Shaping a nanobody against a Paenibacillus MpsC domain protein

An arginine sits in a loop of the target, just beyond a phenylalanine and a leucine at the end of a helix. Together with neighbouring helices that carry both hydrophobic and charged side chains, these residues form the site considered here. The target is the Na+-translocating membrane potential-generating system MpsC domain-containing protein of Paenibacillus abyssi, and the binder is a 124-residue nanobody. Every structure and every effect on binding is computed, not measured.

Target sequence: MIEASVSKALTQWERDFLGRGSVEVKTDILRNMIVVLLKGVMTPAEKLLSKEKDSMLSIKKIRSDMIEAGLPELKSMIHESTSFQVVSFHTDISTKTGERLMVFMLDGNLEESLTSKN

Starting nanobody: QVQLQESGGGLVQAGESLRLSCAASGGTFSIGLMGWFRQAPGKEREFVASIFWNTGPTYAMDFVKGRFTISRDNSKNTLYLQMNSLKPEDTAVYYCAAHPHLYYVLDPEGYQYWGQGTQVTVSS

Computed backbone of the complex, before any changes:
Amino acid sequence: MIEASVSKALTQWERDFLGRGSVEVKTDILRNMIVVLLKGVMTPAEKLLSKEKDSMLSIKKIRSDMIEAGLPELKSMIHESTSFQVVSFHTDISTKTGERLMVFMLDGNLEESLTSKN
Amino acid sequence: QVQLQESGGGLVQAGESLRLSCAASGGTFSIGLMGWFRQAPGKEREFVASIFWNTGPTYAMDFVKGRFTISRDNSKNTLYLQMNSLKPEDTAVYYCAAHPHLYYVLDPEGYQYWGQGTQVTVSS
Repeated sequence: MIEASVSKALTQWERDFLGRGSVEVKTDILRNMIVVLLKGVMTPAEKLLSKEKDSMLSIKKIRSDMIEAGLPELKSMIHESTSFQVVSFHTDISTKTGERLMVFMLDGNLEESLTSKN
Repeated sequence: QVQLQESGGGLVQAGESLRLSCAASGGTFSIGLMGWFRQAPGKEREFVASIFWNTGPTYAMDFVKGRFTISRDNSKNTLYLQMNSLKPEDTAVYYCAAHPHLYYVLDPEGYQYWGQGTQVTVSS
């Protein structure tokens, strides 16, 4: 339930802020972490250029800076969905597979809070 | 509607410098990404450099790194390209481009707005 809600909000944030959504978004909750895997995040020019080492590093920097530009909105979205604050955020892209991993570290154990309410 | 107007092109000798300008007008409040592309005769249009308009990070292709610097003046809605140590192979029409979103930095097909271009010619 909350995993699907986060995935949906992330896809909407990608469309509204970046101008394009990823192909697939999957969210898992583990203790105080929200782990998100996004697929299909590379453009045609990025796929072509990622075959060269120096260009791959530039692509990673571009993608990191995109996320940083929208990060305040991402943190607000997580807080609104979960009632927890994001204390740190970690992300990277695989230029080989076109996948991005996002990990939001929360100020409390979201997983436990969900099972306690059963 | 965003409109883009390039200026600053011209004929120079190898080793000299030029500064290109691109003035943006119209609905400029929606711009998120601006950049420079170039097209030499008989070649495809190629990415040169770009800037995240609101946050400031810049990107440049390896063939111009250390020689070309992209910058902006948000108060004038103007993008610049400082081109130093110019070479004959830099001869091309230079285009300013803009897009409201950030996803397609390197792909010319992803930019919604384009200027008319300004000719840069570098003689040996």

Numbering runs sequentially along each chain, without an antibody scheme. In the starting model, the nanobody's CDR2 lies against a target helix, with Phe52, Thr55, Pro57 and Tyr59 covering the face from target Lys61 to Ala69. In CDR3, His101 to Tyr104 follow target Phe17 to Arg20, Val105 and Leu106 meet target Ile62, and Asp107 hydrogen-bonds to target Thr43 and the backbone of Ala45. This design is the first baseline, and any mutant that beats the baseline replaces it.

Gly32Arg/Tyr103Asp is predicted to bind more tightly. In CDR3, Tyr103 lay against target Leu18, Arg20, Val41, Thr43 and Arg63. The smaller aspartate keeps the backbone hydrogen bond to Leu18 and forms salt bridges with both arginines. In CDR1, Arg32 reaches target Phe17, where glycine had no lasting contact. Charge pairing plausibly outweighs the nearby target Glu46 and the hydrogen bonds lost by binder His101 and Leu102, though either change may contribute. Both enter the baseline.

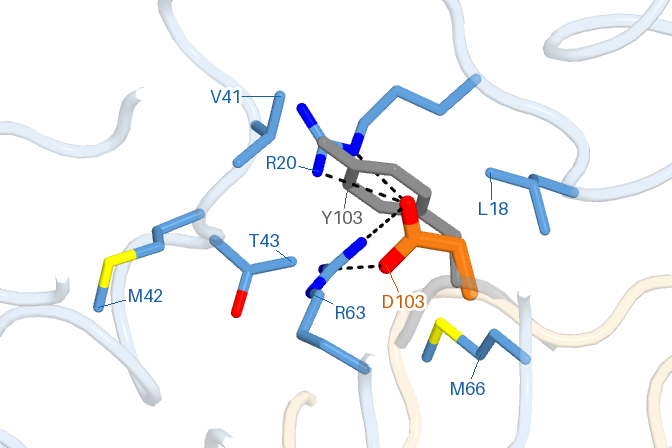
Tyr103Asp, with the old side chain gray, the new one orange and target residues, including Leu18, Arg20 and Arg63, blue. Throughout, dashed lines are the polar contacts of just the one model drawn; the description keeps to bonds found in a majority of the models.

Arg32Gly/Asp107Phe comes out far behind in the prediction, with no reliable placement on the target. Glycine removes the side chain that touched target Phe17, and phenylalanine cannot accept the hydrogen bonds from target Thr43 and Ala45. Since the starting design docks with Gly32, the loss of Asp107 is the likelier cause.

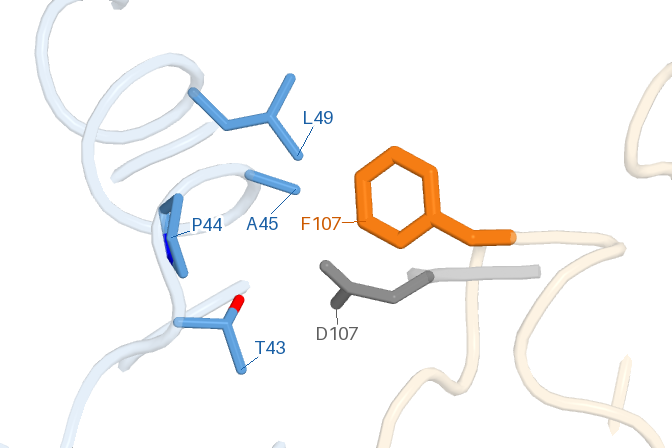
Asp107Phe beside target Thr43, Pro44, Ala45 and Leu49.

Tyr59Leu/Leu102Thr is predicted to bind far more weakly, and its position is uncertain. Leucine at CDR2 position 59 lacks the hydroxyl available to bond with target Asp65, while threonine at CDR3 position 102 offers less hydrophobic surface to target Phe17 and Met66. Either loss could matter.

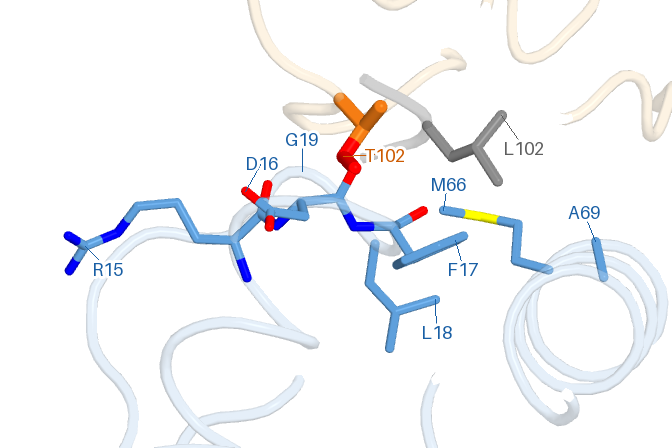
Leu102Thr with target Phe17, Leu18 and Met66.

With Asp103Ser/Asp107Lys, the nanobody falls far behind in the prediction and finds no convincing fit. Serine cannot form salt bridges with target Arg20 and Arg63. Lysine brings a long, positive side chain where a short acceptor met target Thr43 and Ala45, so two polar anchors probably go together.

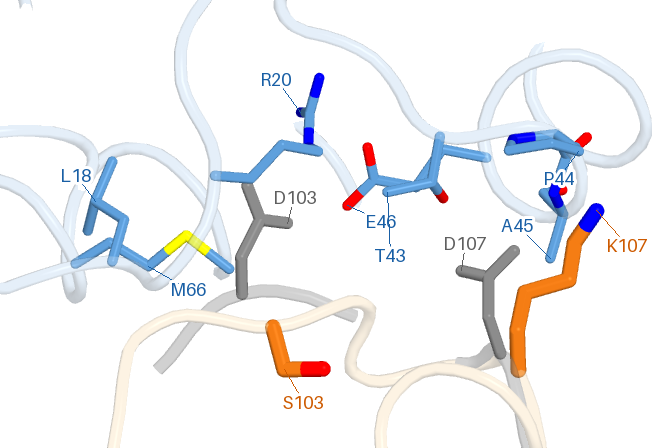
Asp103Ser/Asp107Lys laid onto the baseline pose, near target Arg20, Thr43, Ala45 and Glu46.

Asp103Pro/Asp107Ala is predicted to bind far more weakly, without a dependable model of the complex. The same two carboxylates are gone, and proline may also distort the backbone that pairs with target Leu18. Alanine adds neither bulk nor charge, which suggests that lysine was not the previous mutant's only difficulty.

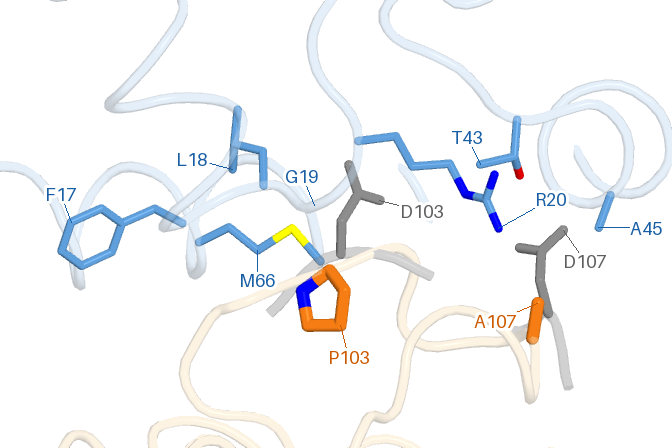
Asp103Pro/Asp107Ala with target Leu18, Arg20, Thr43 and Ala45.

Phe29Ser/Tyr59His comes out ahead in the prediction. Histidine retains tyrosine's contacts with target Lys61, Ile62 and Asp65, including the hydrogen bond to Asp65, and CDR1 position 29 has no consistent contact before or after. Elsewhere, binder Arg32 gains a hydrogen bond to the backbone of target Asp16, and binder Leu102 a backbone bond with target Phe17. The benefit may therefore be indirect, through the way the loops settle. Both changes are carried forward.

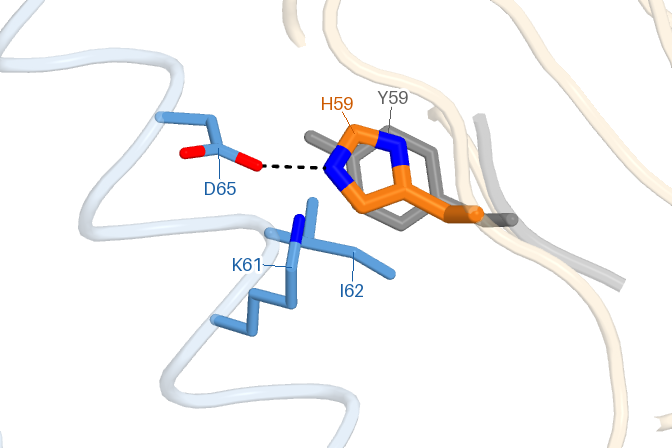
Tyr59His against target Lys61, Ile62 and Asp65.

For Arg32Lys/Leu106Ala, predicted binding is far weaker and the docking unresolved. Lysine keeps the charge but lacks the flat guanidinium group that may suit target Asp16 and Phe17. Alanine removes most of the CDR3 side chain that rested on target Glu46 and Ile62. The two effects cannot be separated.

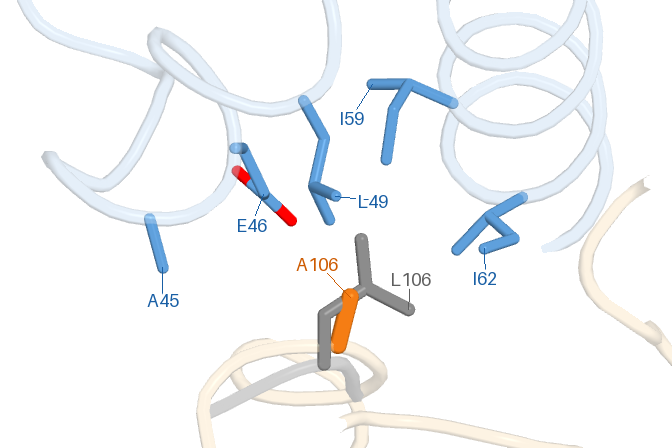
Leu106Ala among target Glu46, Leu49, Ile59 and Ile62.

His59Tyr/Leu106Val is predicted to bind more weakly. Tyrosine makes the same contacts as histidine, whereas valine leaves target Ile62 and touches target Ala45, Glu46, Leu49 and Ile59. The recently gained hydrogen bonds of binder Arg32 and Leu102 disappear. A branched hydrophobic residue at 106 seems sufficient for docking, but this pair may seat the loops less well.

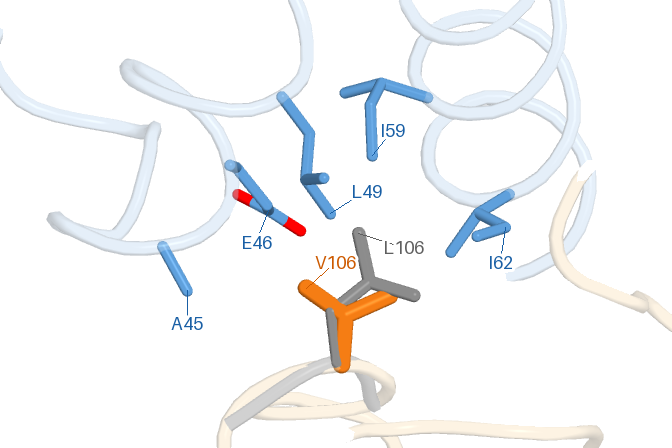
Leu106Val with target Ala45, Glu46, Leu49, Ile59 and Ile62.

Val105Ile/Leu106Ser lands far behind in the prediction, and no trustworthy arrangement emerges. Both original side chains touched target Ile62. Isoleucine adds only one carbon, while serine puts a small polar group beside a hydrophobic surface. Serine is the stronger suspect, in keeping with the alanine mutant, although crowding at 105 remains possible.

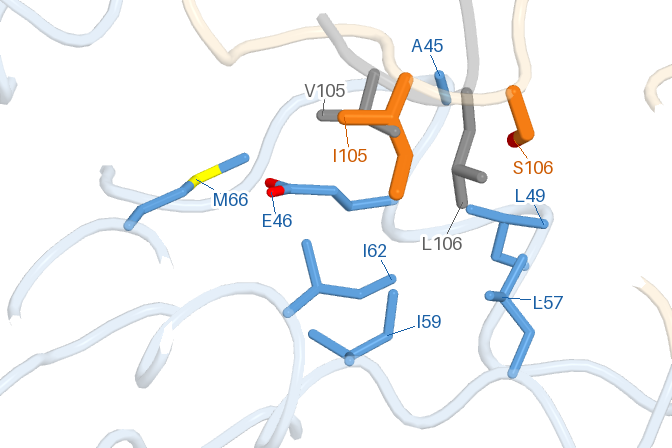
Val105Ile/Leu106Ser near target Leu49, Ile59, Ile62 and Met66.

His59Tyr/Tyr104Phe comes out behind in the prediction. Tyr59 still bonds to target Asp65, and in CDR3 Phe104 lies on target Arg20 and Thr43 just as tyrosine did. The contacts do not explain the decline.

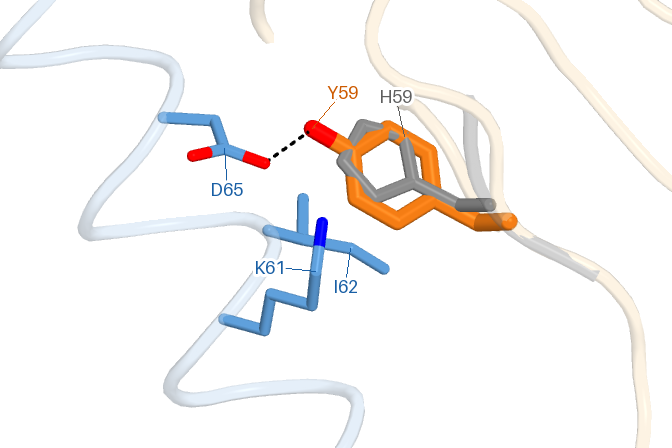
His59Tyr beside target Lys61, Ile62 and Asp65.

His99Asn/Pro100Phe/His101Gly is predicted to bind more tightly. In this stretch of CDR3, position 99 has no stable contact in either form, Phe100 only grazes target Phe17, and Gly101 exchanges histidine's packing on target Leu18 and Gly19 for a light touch. Binder Leu102 regains its backbone bond with target Leu18, while Leu106 loses contact with target Glu46. Removing a proline and adding a glycine may free the loop to align with the target backbone. All three changes join the baseline.

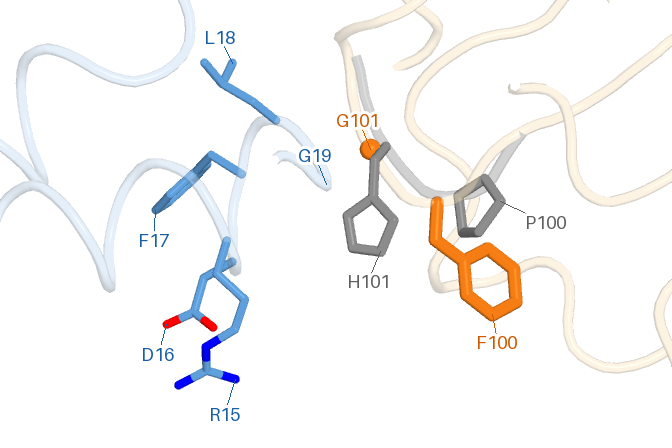
Pro100Phe/His101Gly alongside target Arg15 to Gly19.

Thr55Phe/Leu106Ser is predicted to bind far more weakly, with no clear binding mode. A large ring replaces the CDR2 threonine that touched target Ala69, and serine again takes away the leucine on target Ile62. The ring may crowd the helix, but the earlier results at 106 suggest that serine could suffice.

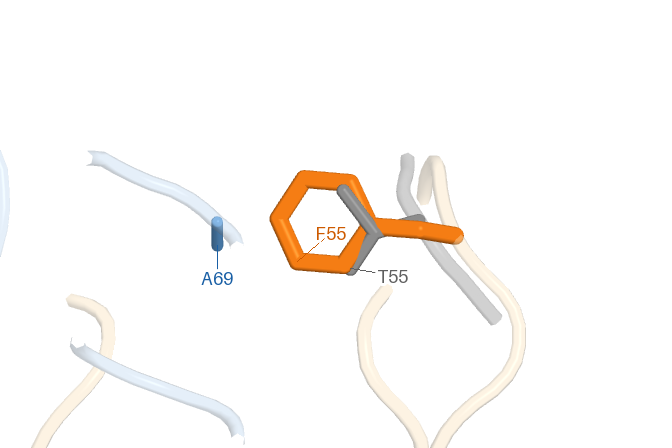
Thr55Phe laid onto the baseline pose, next to target Ala69.

The prediction puts Phe52Pro/Asp103Met/Val105Pro far behind and cannot place it reliably. The mutant gives up the aromatic ring on target Asp65 and Met66, the charge paired with both target arginines, and the valine on target Ile62. Two new prolines may also bend the loops, so no single cause stands out.

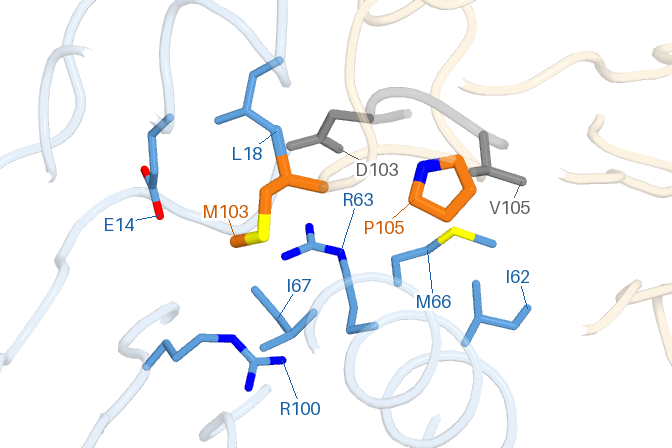
Asp103Met/Val105Pro with target Leu18, Ile62, Arg63 and Met66.

His59Tyr/Asp103Tyr is predicted to bind more weakly. Tyr103 packs broadly and hydrogen-bonds with target Arg20, Val41 and Arg63, but it forms no salt bridges. Tyr59 keeps target Ile62 and here loses the bond to Asp65, while binder Arg32 and Leu102 lose their bonds to target Asp16 and Phe17. The wider reach of Tyr103 apparently does not repay these losses.

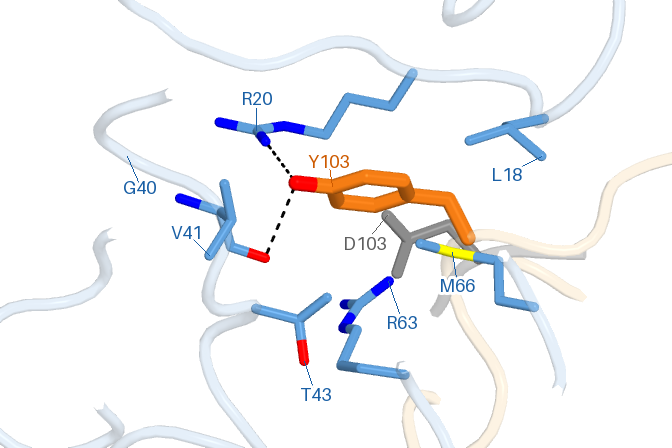
Asp103Tyr among target Leu18, Arg20, Val41, Thr43 and Arg63.

Arg32Ile/Tyr104Phe comes out far behind in the prediction, its orientation undetermined. Isoleucine cannot reproduce arginine's bond to the backbone of target Asp16. Tyr104 now hydrogen-bonds to target Arg20 in the baseline, so its hydroxyl may matter too. An earlier mutant still docked with Phe104, however, which points tentatively to position 32.

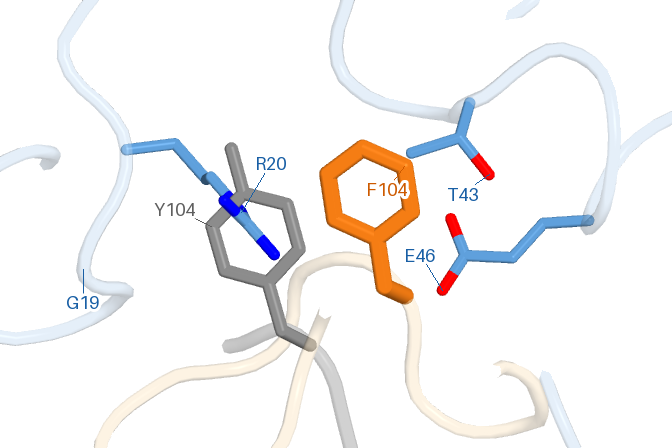
Tyr104Phe beside target Gly19, Arg20, Thr43 and Glu46.

Arg32His/Gly101Ser/Asp107Ile is predicted to bind far more weakly and yields no credible complex. Histidine has less reach toward target Asp16, serine may restrict the loop beside target Phe17 to Gly19, and isoleucine offers no side-chain acceptor to target Thr43 or Ala45. Any of these could contribute.

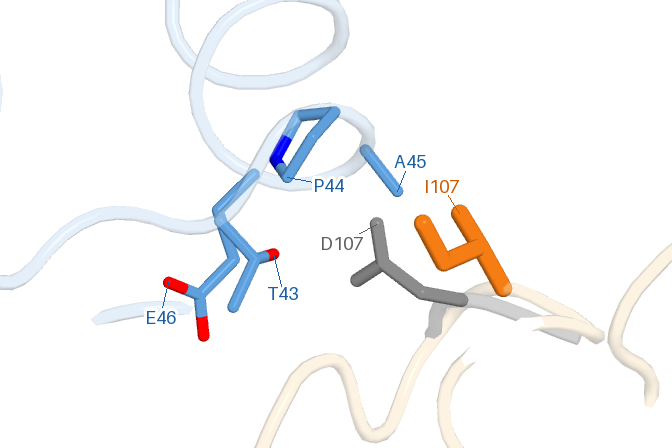
Asp107Ile laid onto the baseline pose, with target Thr43 to Glu46.

Arg32Ile/Phe52Trp/Gly101Gln falls far behind in the prediction, without a settled position on the target. Besides removing the arginine from target Asp16 and Phe17, it enlarges the ring on target Asp65 and Met66 and adds a long side chain where glycine skimmed the surface. Crowding may compound the lost hydrogen bond.

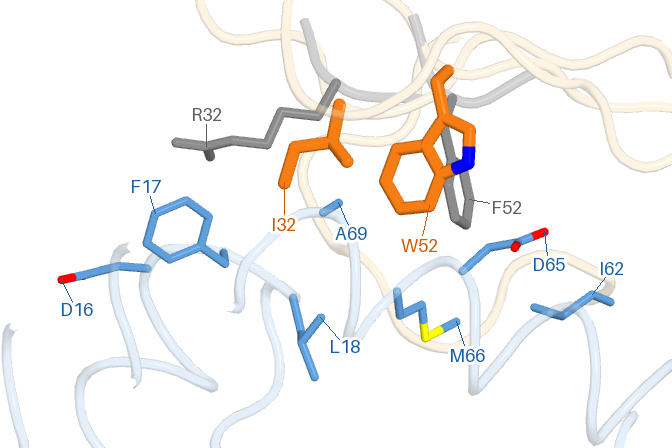
Arg32Ile/Phe52Trp with target Asp16, Phe17, Asp65 and Met66.

For Arg32Ser/Leu102Phe/Asp107Glu, predicted binding is far weaker and the geometry doubtful. Serine is probably too short to reach target Asp16, and phenylalanine adds bulk at target Met66. Glutamate preserves the charge but may overshoot target Thr43 and Ala45, although the accompanying changes leave that unproven.

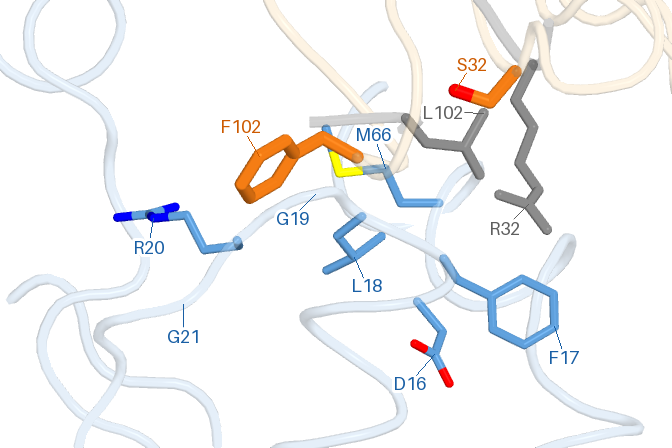
Arg32Ser/Leu102Phe near target Asp16, Phe17, Leu18 and Met66.

The best design overall carries Phe29Ser/Gly32Arg/Tyr59His/His99Asn/Pro100Phe/His101Gly/Tyr103Asp. It comes out far ahead of the starting nanobody in the prediction, and its interface is modelled with moderate confidence.

Final nanobody: QVQLQESGGGLVQAGESLRLSCAASGGTSSIRLMGWFRQAPGKEREFVASIFWNTGPTHAMDFVKGRFTISRDNSKNTLYLQMNSLKPEDTAVYYCAANFGLDYVLDPEGYQYWGQGTQVTVSS

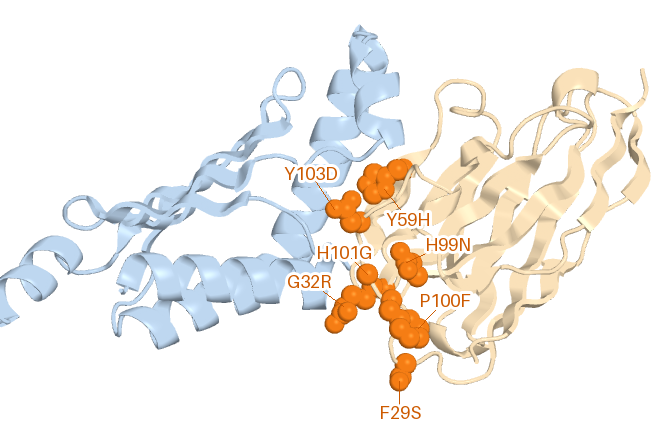
The whole final complex, with the target pale blue, the nanobody pale orange and the side chains that differ from the start shown as orange spheres.

Against this target, the predictions favor a CDR3 with two short acidic side chains: Asp103 paired with target Arg20 and Arg63, and Asp107 bonded to target Thr43 and Ala45. Between them, Tyr104 rests on target Arg20 and Thr43, and the hydrophobic Val105 and Leu106 cover target Ile62. The backbone of binder Leu102 and Asp103 pairs with that of target Phe17 and Leu18, an arrangement that Asn99, Phe100 and Gly101 may assist as a group. Outside CDR3, the favored design has a long hydrogen-bond donor, Arg32, at target Asp16 and Phe17, a compact polar ring, His59, at target Asp65, and the aromatic Phe52 on target Met66.

The predictions disfavor mutants that replace either aspartate, put a small or polar residue at 106, exchange Arg32, or return position 59 to tyrosine. Because every mutant combines changes, these preferences are inferred from recurring patterns, and none is established for one residue alone.